The target is the ferredoxin subunit of naphthalene 1,2-dioxygenase from Paracoccaceae.

Target sequence: MTGTTTGTWVTAVSVAELDDGDAMRFDHEGRCVAVYNAGGTFYASAGICSHEHAFMSEGYLDGHIIECPLHQALFDIRTGANLSPPATKSLQTYPTRVENGQVMVLLG

Starting nanobody, numbered sequentially: QVQLVESGGGLVQAGGSLRLSCAASGFTFDIRITHWYRQAPGKEREWVAAIFASGGRTHYADSVKGRFTISRDNAKNTVYLQMNSLKPEDTAVYYCNVLAEDPDDNFEPYWGQGTQVTVSA

Predicted structure:
């Protein structure tokens, strides 16, 4: 399911509900997704930290850096890259777009 | 042009203190995170501490928590690692790593050349 270039655009959260510098949890068909607002641009990732069982939406967002709330794992919300070298695990990300005041996420 | 210069290493007796510096110059992108890493002979490089440029959030490896303090002087574009209560196990080459953010691209990592810290029993 994850990692394909095809999928379905799903309505995740309202733009009005997600302020700059914040993240929100979105659940779709048993998948936990985090949606971020960084400077008015929206991003999405897997909602569970790749290293621990923690919700990324409860973490600290600083620009494009999301910090896992339980541990010090740091990720780039644009790419999922782990920013604590030499770490190798990345965070799954998903395309986003805004339509009619709603943040859409591409899930496949 | 881009330079990271570590300094402040040296030989110190156990229980002593050292202050390492990582001075950054020539960066055209925003520095977002500075890390300290260390590598002892025959061991893998290990993460020690991190500081965010904004807000001053800091993080530490368990092995140094309570003994080491990372800080930043924005006027000098320099990050410090204050190392207190040093132990022989802290002997290593210490490296700074700077993550600079391009607004349209990924983070760009830059490494210093390292500074030697030797703690004698």
């Amino acid at each position: 399911m994850t990692g394909t270039t095809t999928g379905t655009w799903v309505t995740a959260v309202s733009v009005a509900e997600l302020d700059d510098g914040d993240a929100m949890r979105f659940d779709h068909e048993g998948r936990c997704v985090a949606v971020y607002n960084a400077g008015g641009t929206f991003y999405a990732s897997a909602g569970i930290c790749s290293h621990e069982h923690a919700f990324m939406s409860e973490g600290y967002l600083d620009g494009h850096i999301i910090e896992c709330p339980l541990h010090q794992a740091l990720f780039d919300i644009r790419t999922g890259a782990n920013l604590s070298p030499p770490a190798t695990k990345s965070l799954q990300t998903y395309p986003t777009r805004v339509e009619n005041g709603q943040v859409m996420v591409l899930l496949g | 042009q881009v330079q990271l210069v570590e300094s402040g290493g040296g030989l110190v007796q156990a229980g002593g203190s050292l202050r390492l510096s990582c001075a950054a110059s020539g960066f055209t992108f925003d520095i977002r995170i500075t890390h300290w890493y260390r590598q002892a002979p025959g061991k893998e490089r290990e993460w020690v501490a991190a500081i965010f440029a904004s807000g001053g959030r800091t993080h530490y490896a368990d092995s140094v928590k309570g003994r080491f303090t990372i800080s930043r002087d924005n006027a000098k574009n320099t990050v410090y690692l204050q190392m207190n209560s040093l132990k022989p196990e802290d002997t290593a080459v210490y490296y700074c790593n700077v993550l600079a953010e391009d607004p349209d691209d990924n983070f760009e990592p830059y490494w210093g050349q390292g500074t030697q810290v030797t703690v004698s029993a």

Every structure and outcome here is computed, and no binding has been measured.

## Mutant 1: F52Q

The nanobody swap F52Q is predicted to diminish binding. In CDR2, F52 rests against the target's D62, I65 and L74, whereas with glutamine the model cannot place the nanobody reliably. A polar amide is probably a poor cover for the two aliphatic side chains. The starting design remains the template.

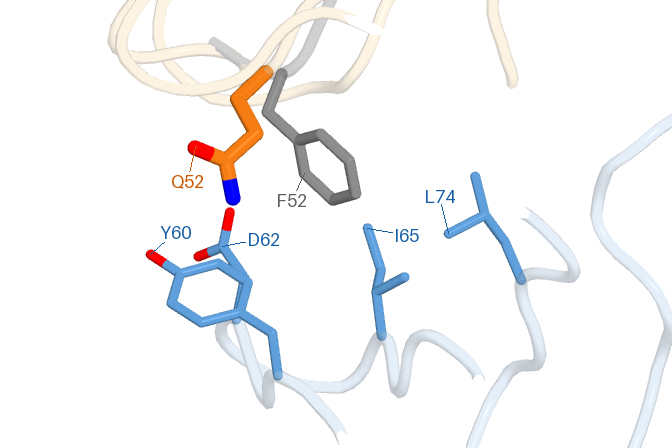
F52Q is laid onto the earlier pose near target Y60, D62, I65 and L74, with the old side chain gray, the new one orange and target residues blue. Dashes in these pictures mark polar contacts in a single prediction; the description keeps to bonds found in a majority of the models.

## Mutant 2: G55N

With G55N, also in CDR2, predicted affinity decreases. The glycine has no steady partner on the target, and the mutant has no dependable docking position, so contacts cannot explain the loss. The swap is dropped.

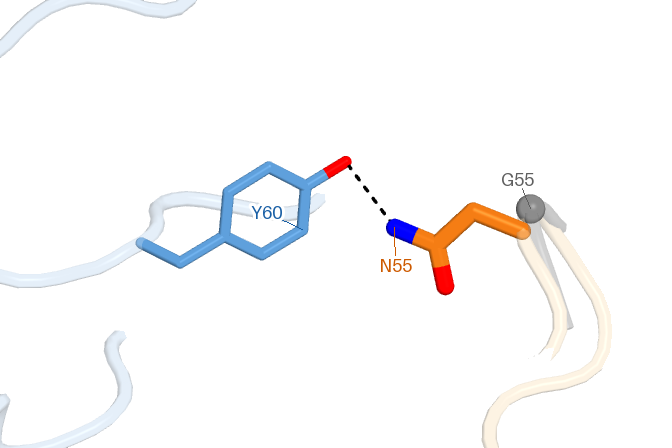
G55N is shown near target Y60.

## Mutant 3: I33V, F52W, G55N

Combining I33V, F52W and G55N is predicted to boost binding. W52 keeps phenylalanine's contacts and extends to the target's Y60 and E67, while N55 hydrogen-bonds to Y60. In CDR1, V33 gives up target I65 and only grazes L74. The nanobody's E101 loses its bonds to target H64 and R78.

The broader ring may suit this stretch of strands, though no swap can be credited alone. Since G55N is unfavorable by itself, its effect may depend on its neighbors. This mutant becomes the template.

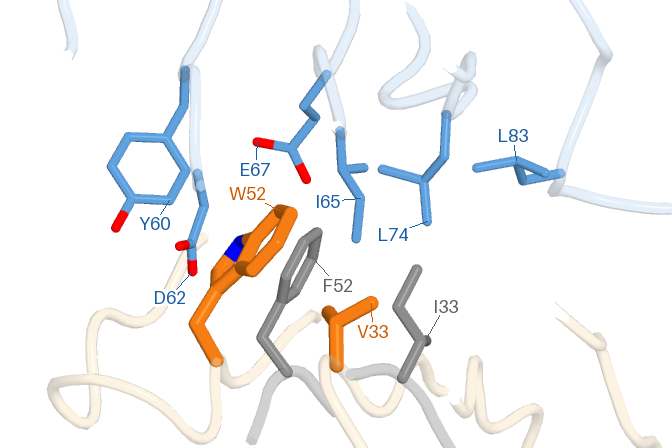
F52W and I33V are shown with target Y60, D62, I65, E67, L74 and L83.

## Mutant 4: P109N

P109N, in CDR3, makes the nanobody more likely to bind, by the model. Proline has no lasting contact here, but asparagine hydrogen-bonds to the backbone of target L83 and lies against P85. Supplying a polar partner for this loop's backbone plausibly explains the gain. N109 joins the template.

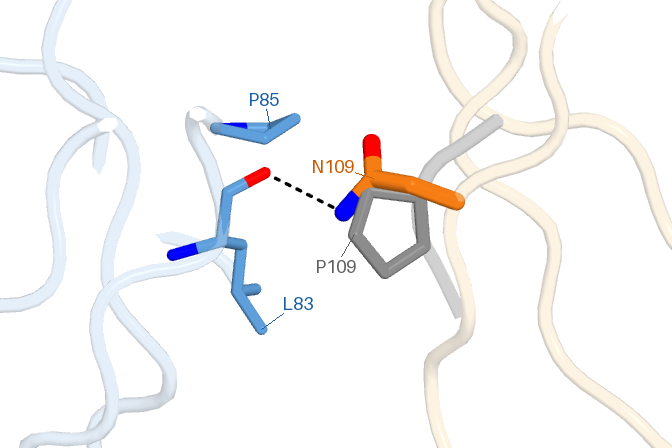
P109N is shown with target L83 and P85.

## Mutant 5: W52R, D105T

Predicted binding is sharply reduced by W52R with D105T. R52 forms salt bridges with target D62 and E67 and still meets L74, but leaves Y60 and I65. In CDR3, T105 lacks the backbone hydrogen bond that D105 makes to target R78. The pose shifts, and the nanobody's Y37 and N109 lose their bonds to the target backbone. The new charge pairs apparently cannot repay these losses, and both swaps are dropped.

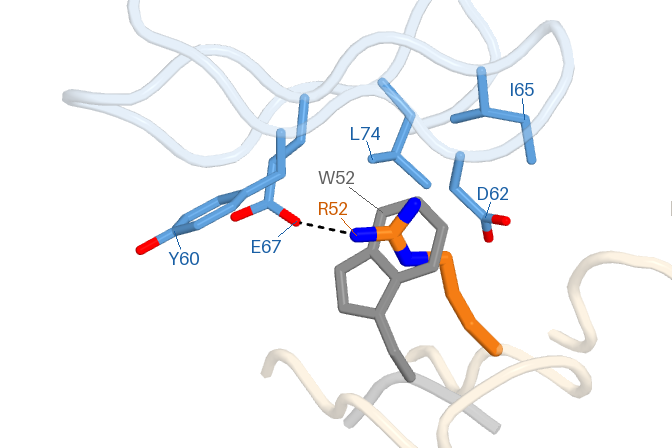
W52R is shown with target Y60, D62, I65, E67 and L74.

## Mutant 6: R32K, R57I, L99M

The mutant carrying R32K, R57I and L99M is far inferior by the score. In CDR1, K32 still touches target I65 but lacks arginine's salt bridge and hydrogen bond to D62. In CDR2, I57 keeps target Y60 but cannot pair with E67. M99, in CDR3, adds target L74 to its L83 contact. Losing two salt bridges probably outweighs that addition, and the template stands.

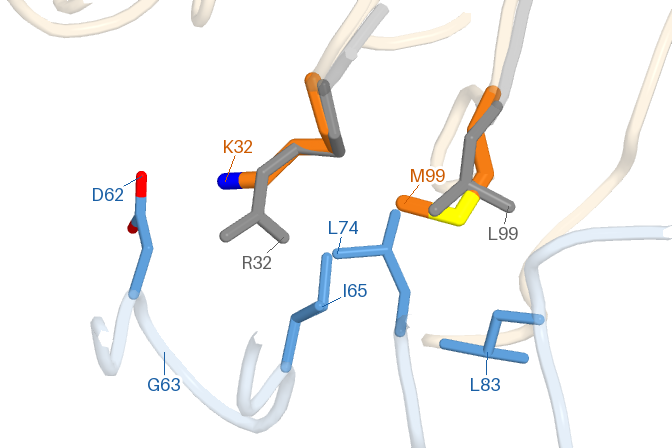
R32K and L99M are shown with target D62, G63, I65, L74 and L83.

## Mutant 7: R57Y, L99D

Together, R57Y and L99D are predicted to diminish binding greatly. No reliable placement emerges, so the explanation rests on the old contacts. Tyrosine removes the charge that pairs with target E67, and aspartate puts a carboxylate where leucine meets the nonpolar target L83. Neither swap is kept.

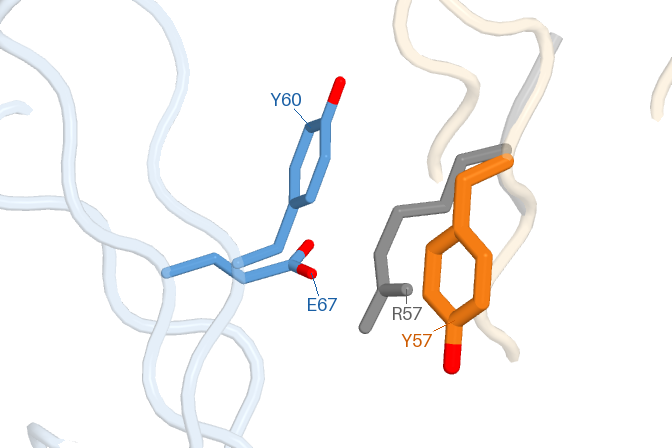
R57Y is laid onto the earlier pose beside target Y60 and E67.

## Mutant 8: H35S, S54D, F107W

Predicted affinity decreases steeply with H35S, S54D and F107W, and the docking is uncertain. In the template, H35 of CDR1 only brushes the target, S54 of CDR2 hydrogen-bonds to target D62, and F107 of CDR3 meets target H64, I65, D76 and L83. An aspartate might repel D62, and tryptophan might crowd its site, but the effects cannot be separated. All three are discarded.

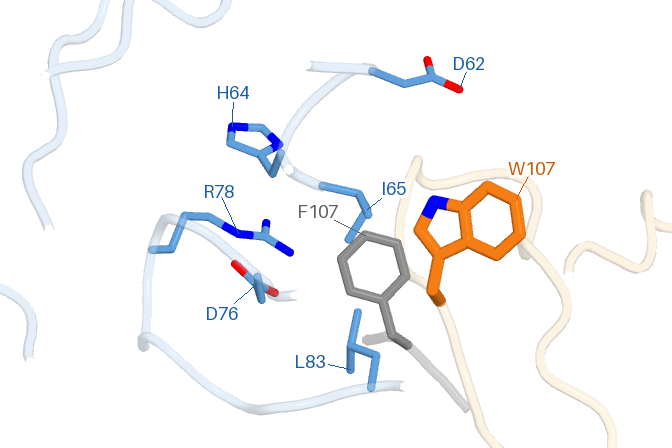
F107W is shown with target D62, H64, I65, D76, R78 and L83.

## Mutant 9: D104G

D104G leaves predicted binding essentially unchanged. Neither residue at this CDR3 position makes steady contact with the target, which fits the lack of effect. The template keeps D104.

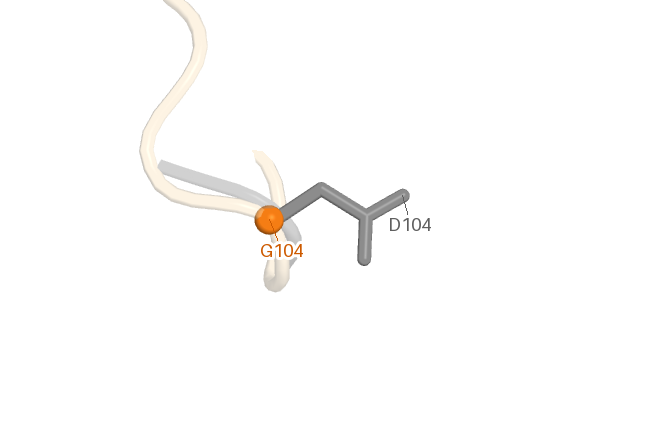
D104G is shown with no target residue close enough to be drawn.

## Mutant 10: F29S, D105G

With F29S and D105G, predicted binding is improved. Position 29, in CDR1, has no steady target contact before or after. G105 retains the hydrogen bond to target R78, which uses the nanobody's backbone and needs no side chain. The nanobody's F107 loses target H64. These contacts do not explain the gain, but both swaps enter the template.

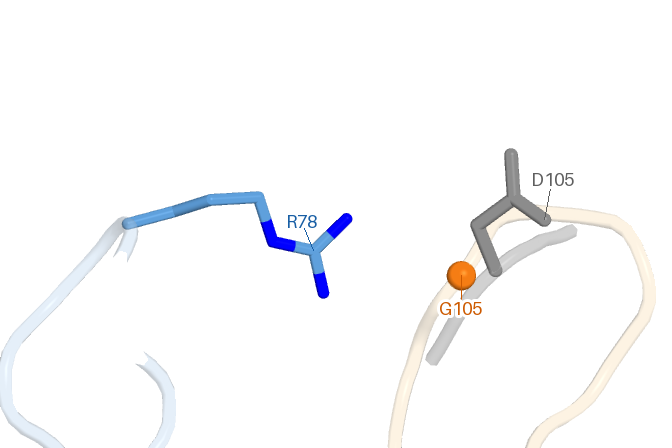
D105G is shown with target R78.

## Mutant 11: S54N, N109Y

Pairing S54N with N109Y makes binding less likely, by the model. N54 keeps the hydrogen bond to target D62 and adds one to Y60. Y109 lies against target L83 and P85, but its hydrogen bond moves from the backbone of L83 to that of N82. The shorter asparagine may fit that loop better, although either swap could be responsible. The template stays.

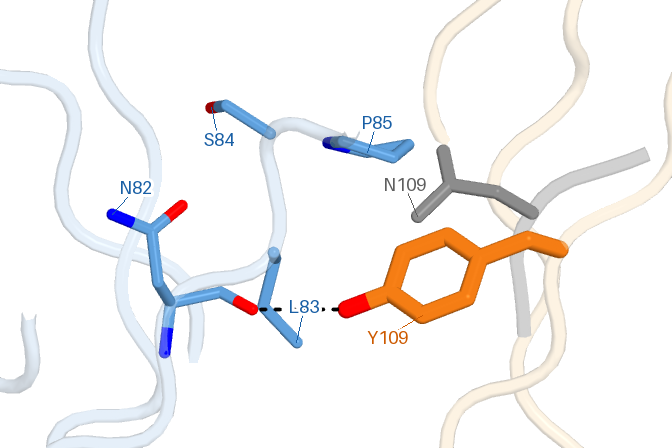
N109Y is shown with target N82, L83, S84 and P85.

## Mutant 12: W52F, G105R

Predicted affinity decreases with W52F and G105R. The smaller ring keeps target Y60, D62 and E67 but no longer reaches I65 or L74. R105 preserves the backbone bond and leans against target H64 and R78, bringing two positive charges close together. Lost nonpolar contact and repulsion could both contribute, and neither swap is retained.

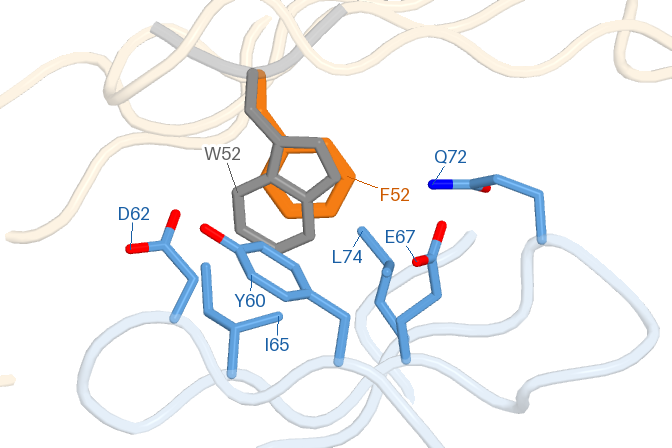
W52F is shown with target Y60, D62, I65, E67, Q72 and L74.

## Mutant 13: W52L, L99V

W52L with L99V greatly reduces predicted binding. Of tryptophan's partners on the target, L52 keeps only L74, and V99 merely skims target L83 and P85. The nanobody's N55 and N109 also lose their hydrogen bonds. Shrinking both side chains probably leaves the nonpolar surface poorly covered, and the template is unaltered.

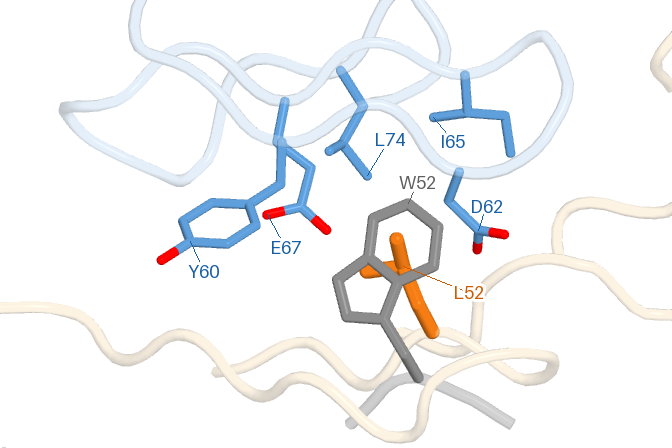
W52L is shown with target Y60, D62, I65, E67 and L74.

## Mutant 14: R32H

R32H alone is inferior by the score. Histidine stays against target I65 but loses both the salt bridge to D62 and the hydrogen bond to its backbone. Like lysine earlier, it fails to reproduce these bonds, suggesting that arginine's reach and guanidinium group matter beyond charge alone. R32 stays.

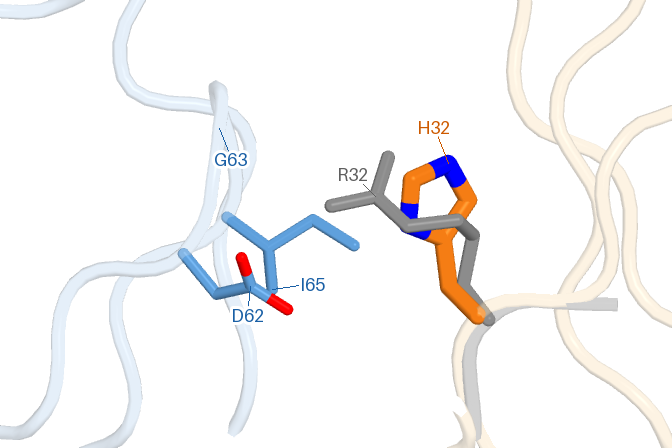
R32H is shown with target D62, G63 and I65.

## Mutant 15: S54N, N55R, F107L

Predicted binding is about the same after S54N, N55R and F107L. R55 loses the hydrogen bond to target Y60, but N54 now bonds to both Y60 and D62, perhaps compensating. L107 keeps phenylalanine's contacts with target I65, D76 and L83, so a ring may be dispensable there. The template is retained.

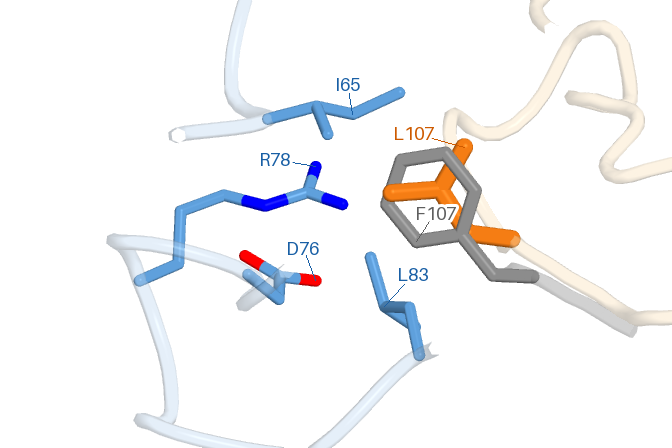
F107L is shown with target I65, D76, R78 and L83.

## Mutant 16: R32I, R57Y

The swaps R32I and R57Y are predicted to diminish binding. I32 still touches target I65, and Y57 touches target Y60, but the salt bridges to D62 and E67 are gone. The nanobody's H35 gains a hydrogen bond to E67, while its Y37 loses one to P85. Neutral side chains seem to replace only the nonpolar part of each arginine's role. Both swaps are dropped.

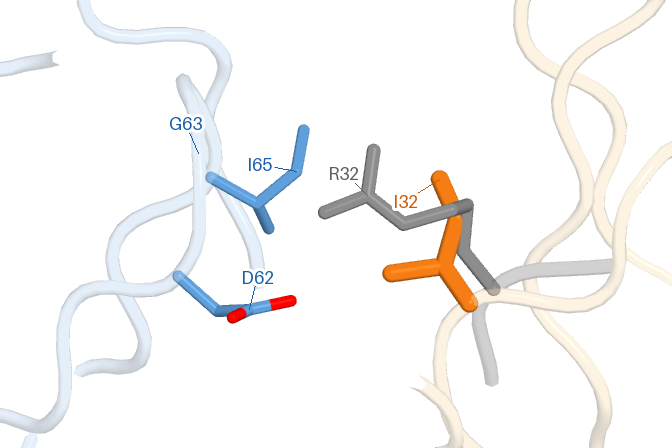
R32I is shown with target D62, G63 and I65.

## Mutant 17: R57S, L99A, F107L

With R57S, L99A and F107L, the nanobody is much less likely to bind, by the model. S57 loses the salt bridge to target E67 and hardly reaches Y60, and A99 leaves target L83. L107 again preserves its contacts, which points to the two truncations as the likelier cause. The template stands.

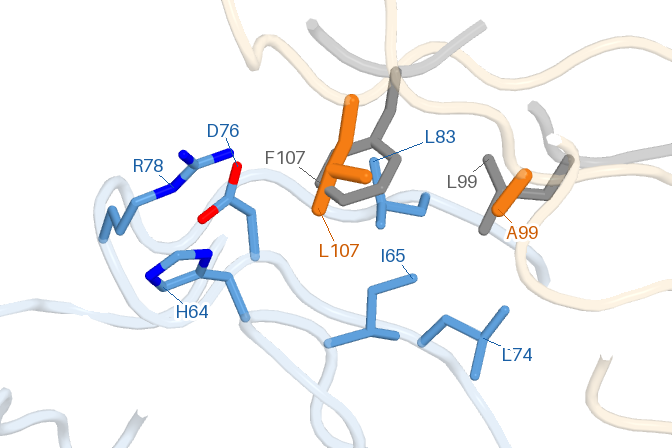
F107L and L99A are shown with target H64, I65, L74, D76, R78 and L83.

## Mutant 18: W52M

For W52M, predicted affinity decreases. Methionine keeps target E67 and L74 but loses Y60, D62 and I65, and the nanobody's N109 no longer bonds to the L83 backbone. As a lone swap, it gives the clearest sign that tryptophan's breadth matters here. W52 stays.

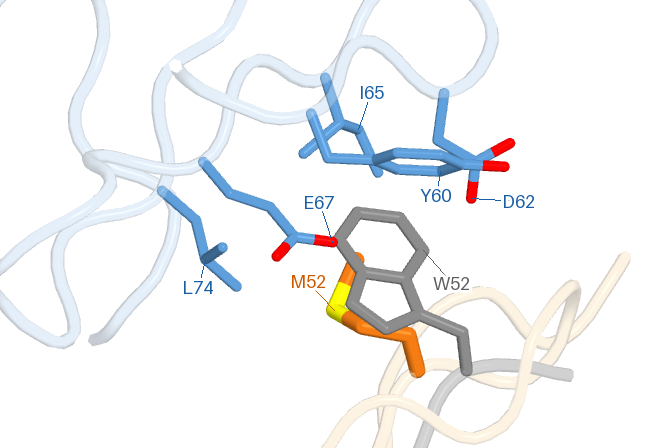
W52M is shown with target Y60, D62, I65, E67 and L74.

## What the target wants

The best design is mutant 10, which carries F29S, I33V, F52W, G55N, D105G and P109N. It is far superior to the start by the score, with a moderately confident predicted interface.

Final sequence: QVQLVESGGGLVQAGGSLRLSCAASGFTSDIRVTHWYRQAPGKEREWVAAIWASNGRTHYADSVKGRFTISRDNAKNTVYLQMNSLKPEDTAVYYCNVLAEDPDGNFENYWGQGTQVTVSA

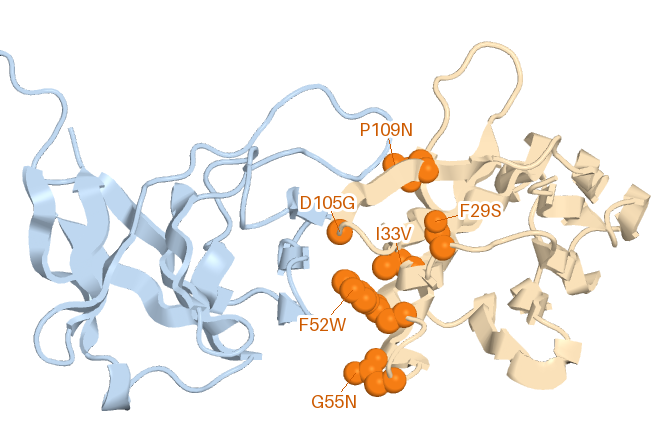
The final complex shows the target in pale blue, the nanobody in pale orange and side chains that differ from the start as orange spheres.

The predictions favor a broad aromatic side chain at nanobody position 52, with tryptophan spanning target Y60, D62, I65, E67 and L74. They also favor arginines at 32 and 57, paired with target D62 and E67. Around these, the nanobody's S54, N55 and H59 supply hydrogen bonds to D62, Y60 and E67, respectively.

At the target's L83–P85 loop, the model prefers asparagine at nanobody position 109, which bonds to the backbone, as does the framework's Y37. Sizable nonpolar side chains at 99 and 107 cover target L83, while position 105 needs only its backbone to engage target R78.

The predictions argue against replacing either arginine or narrowing position 52. More tentatively, since the evidence comes from combined swaps, they disfavor a small or charged residue at 99 and like charges beside target D62 or R78.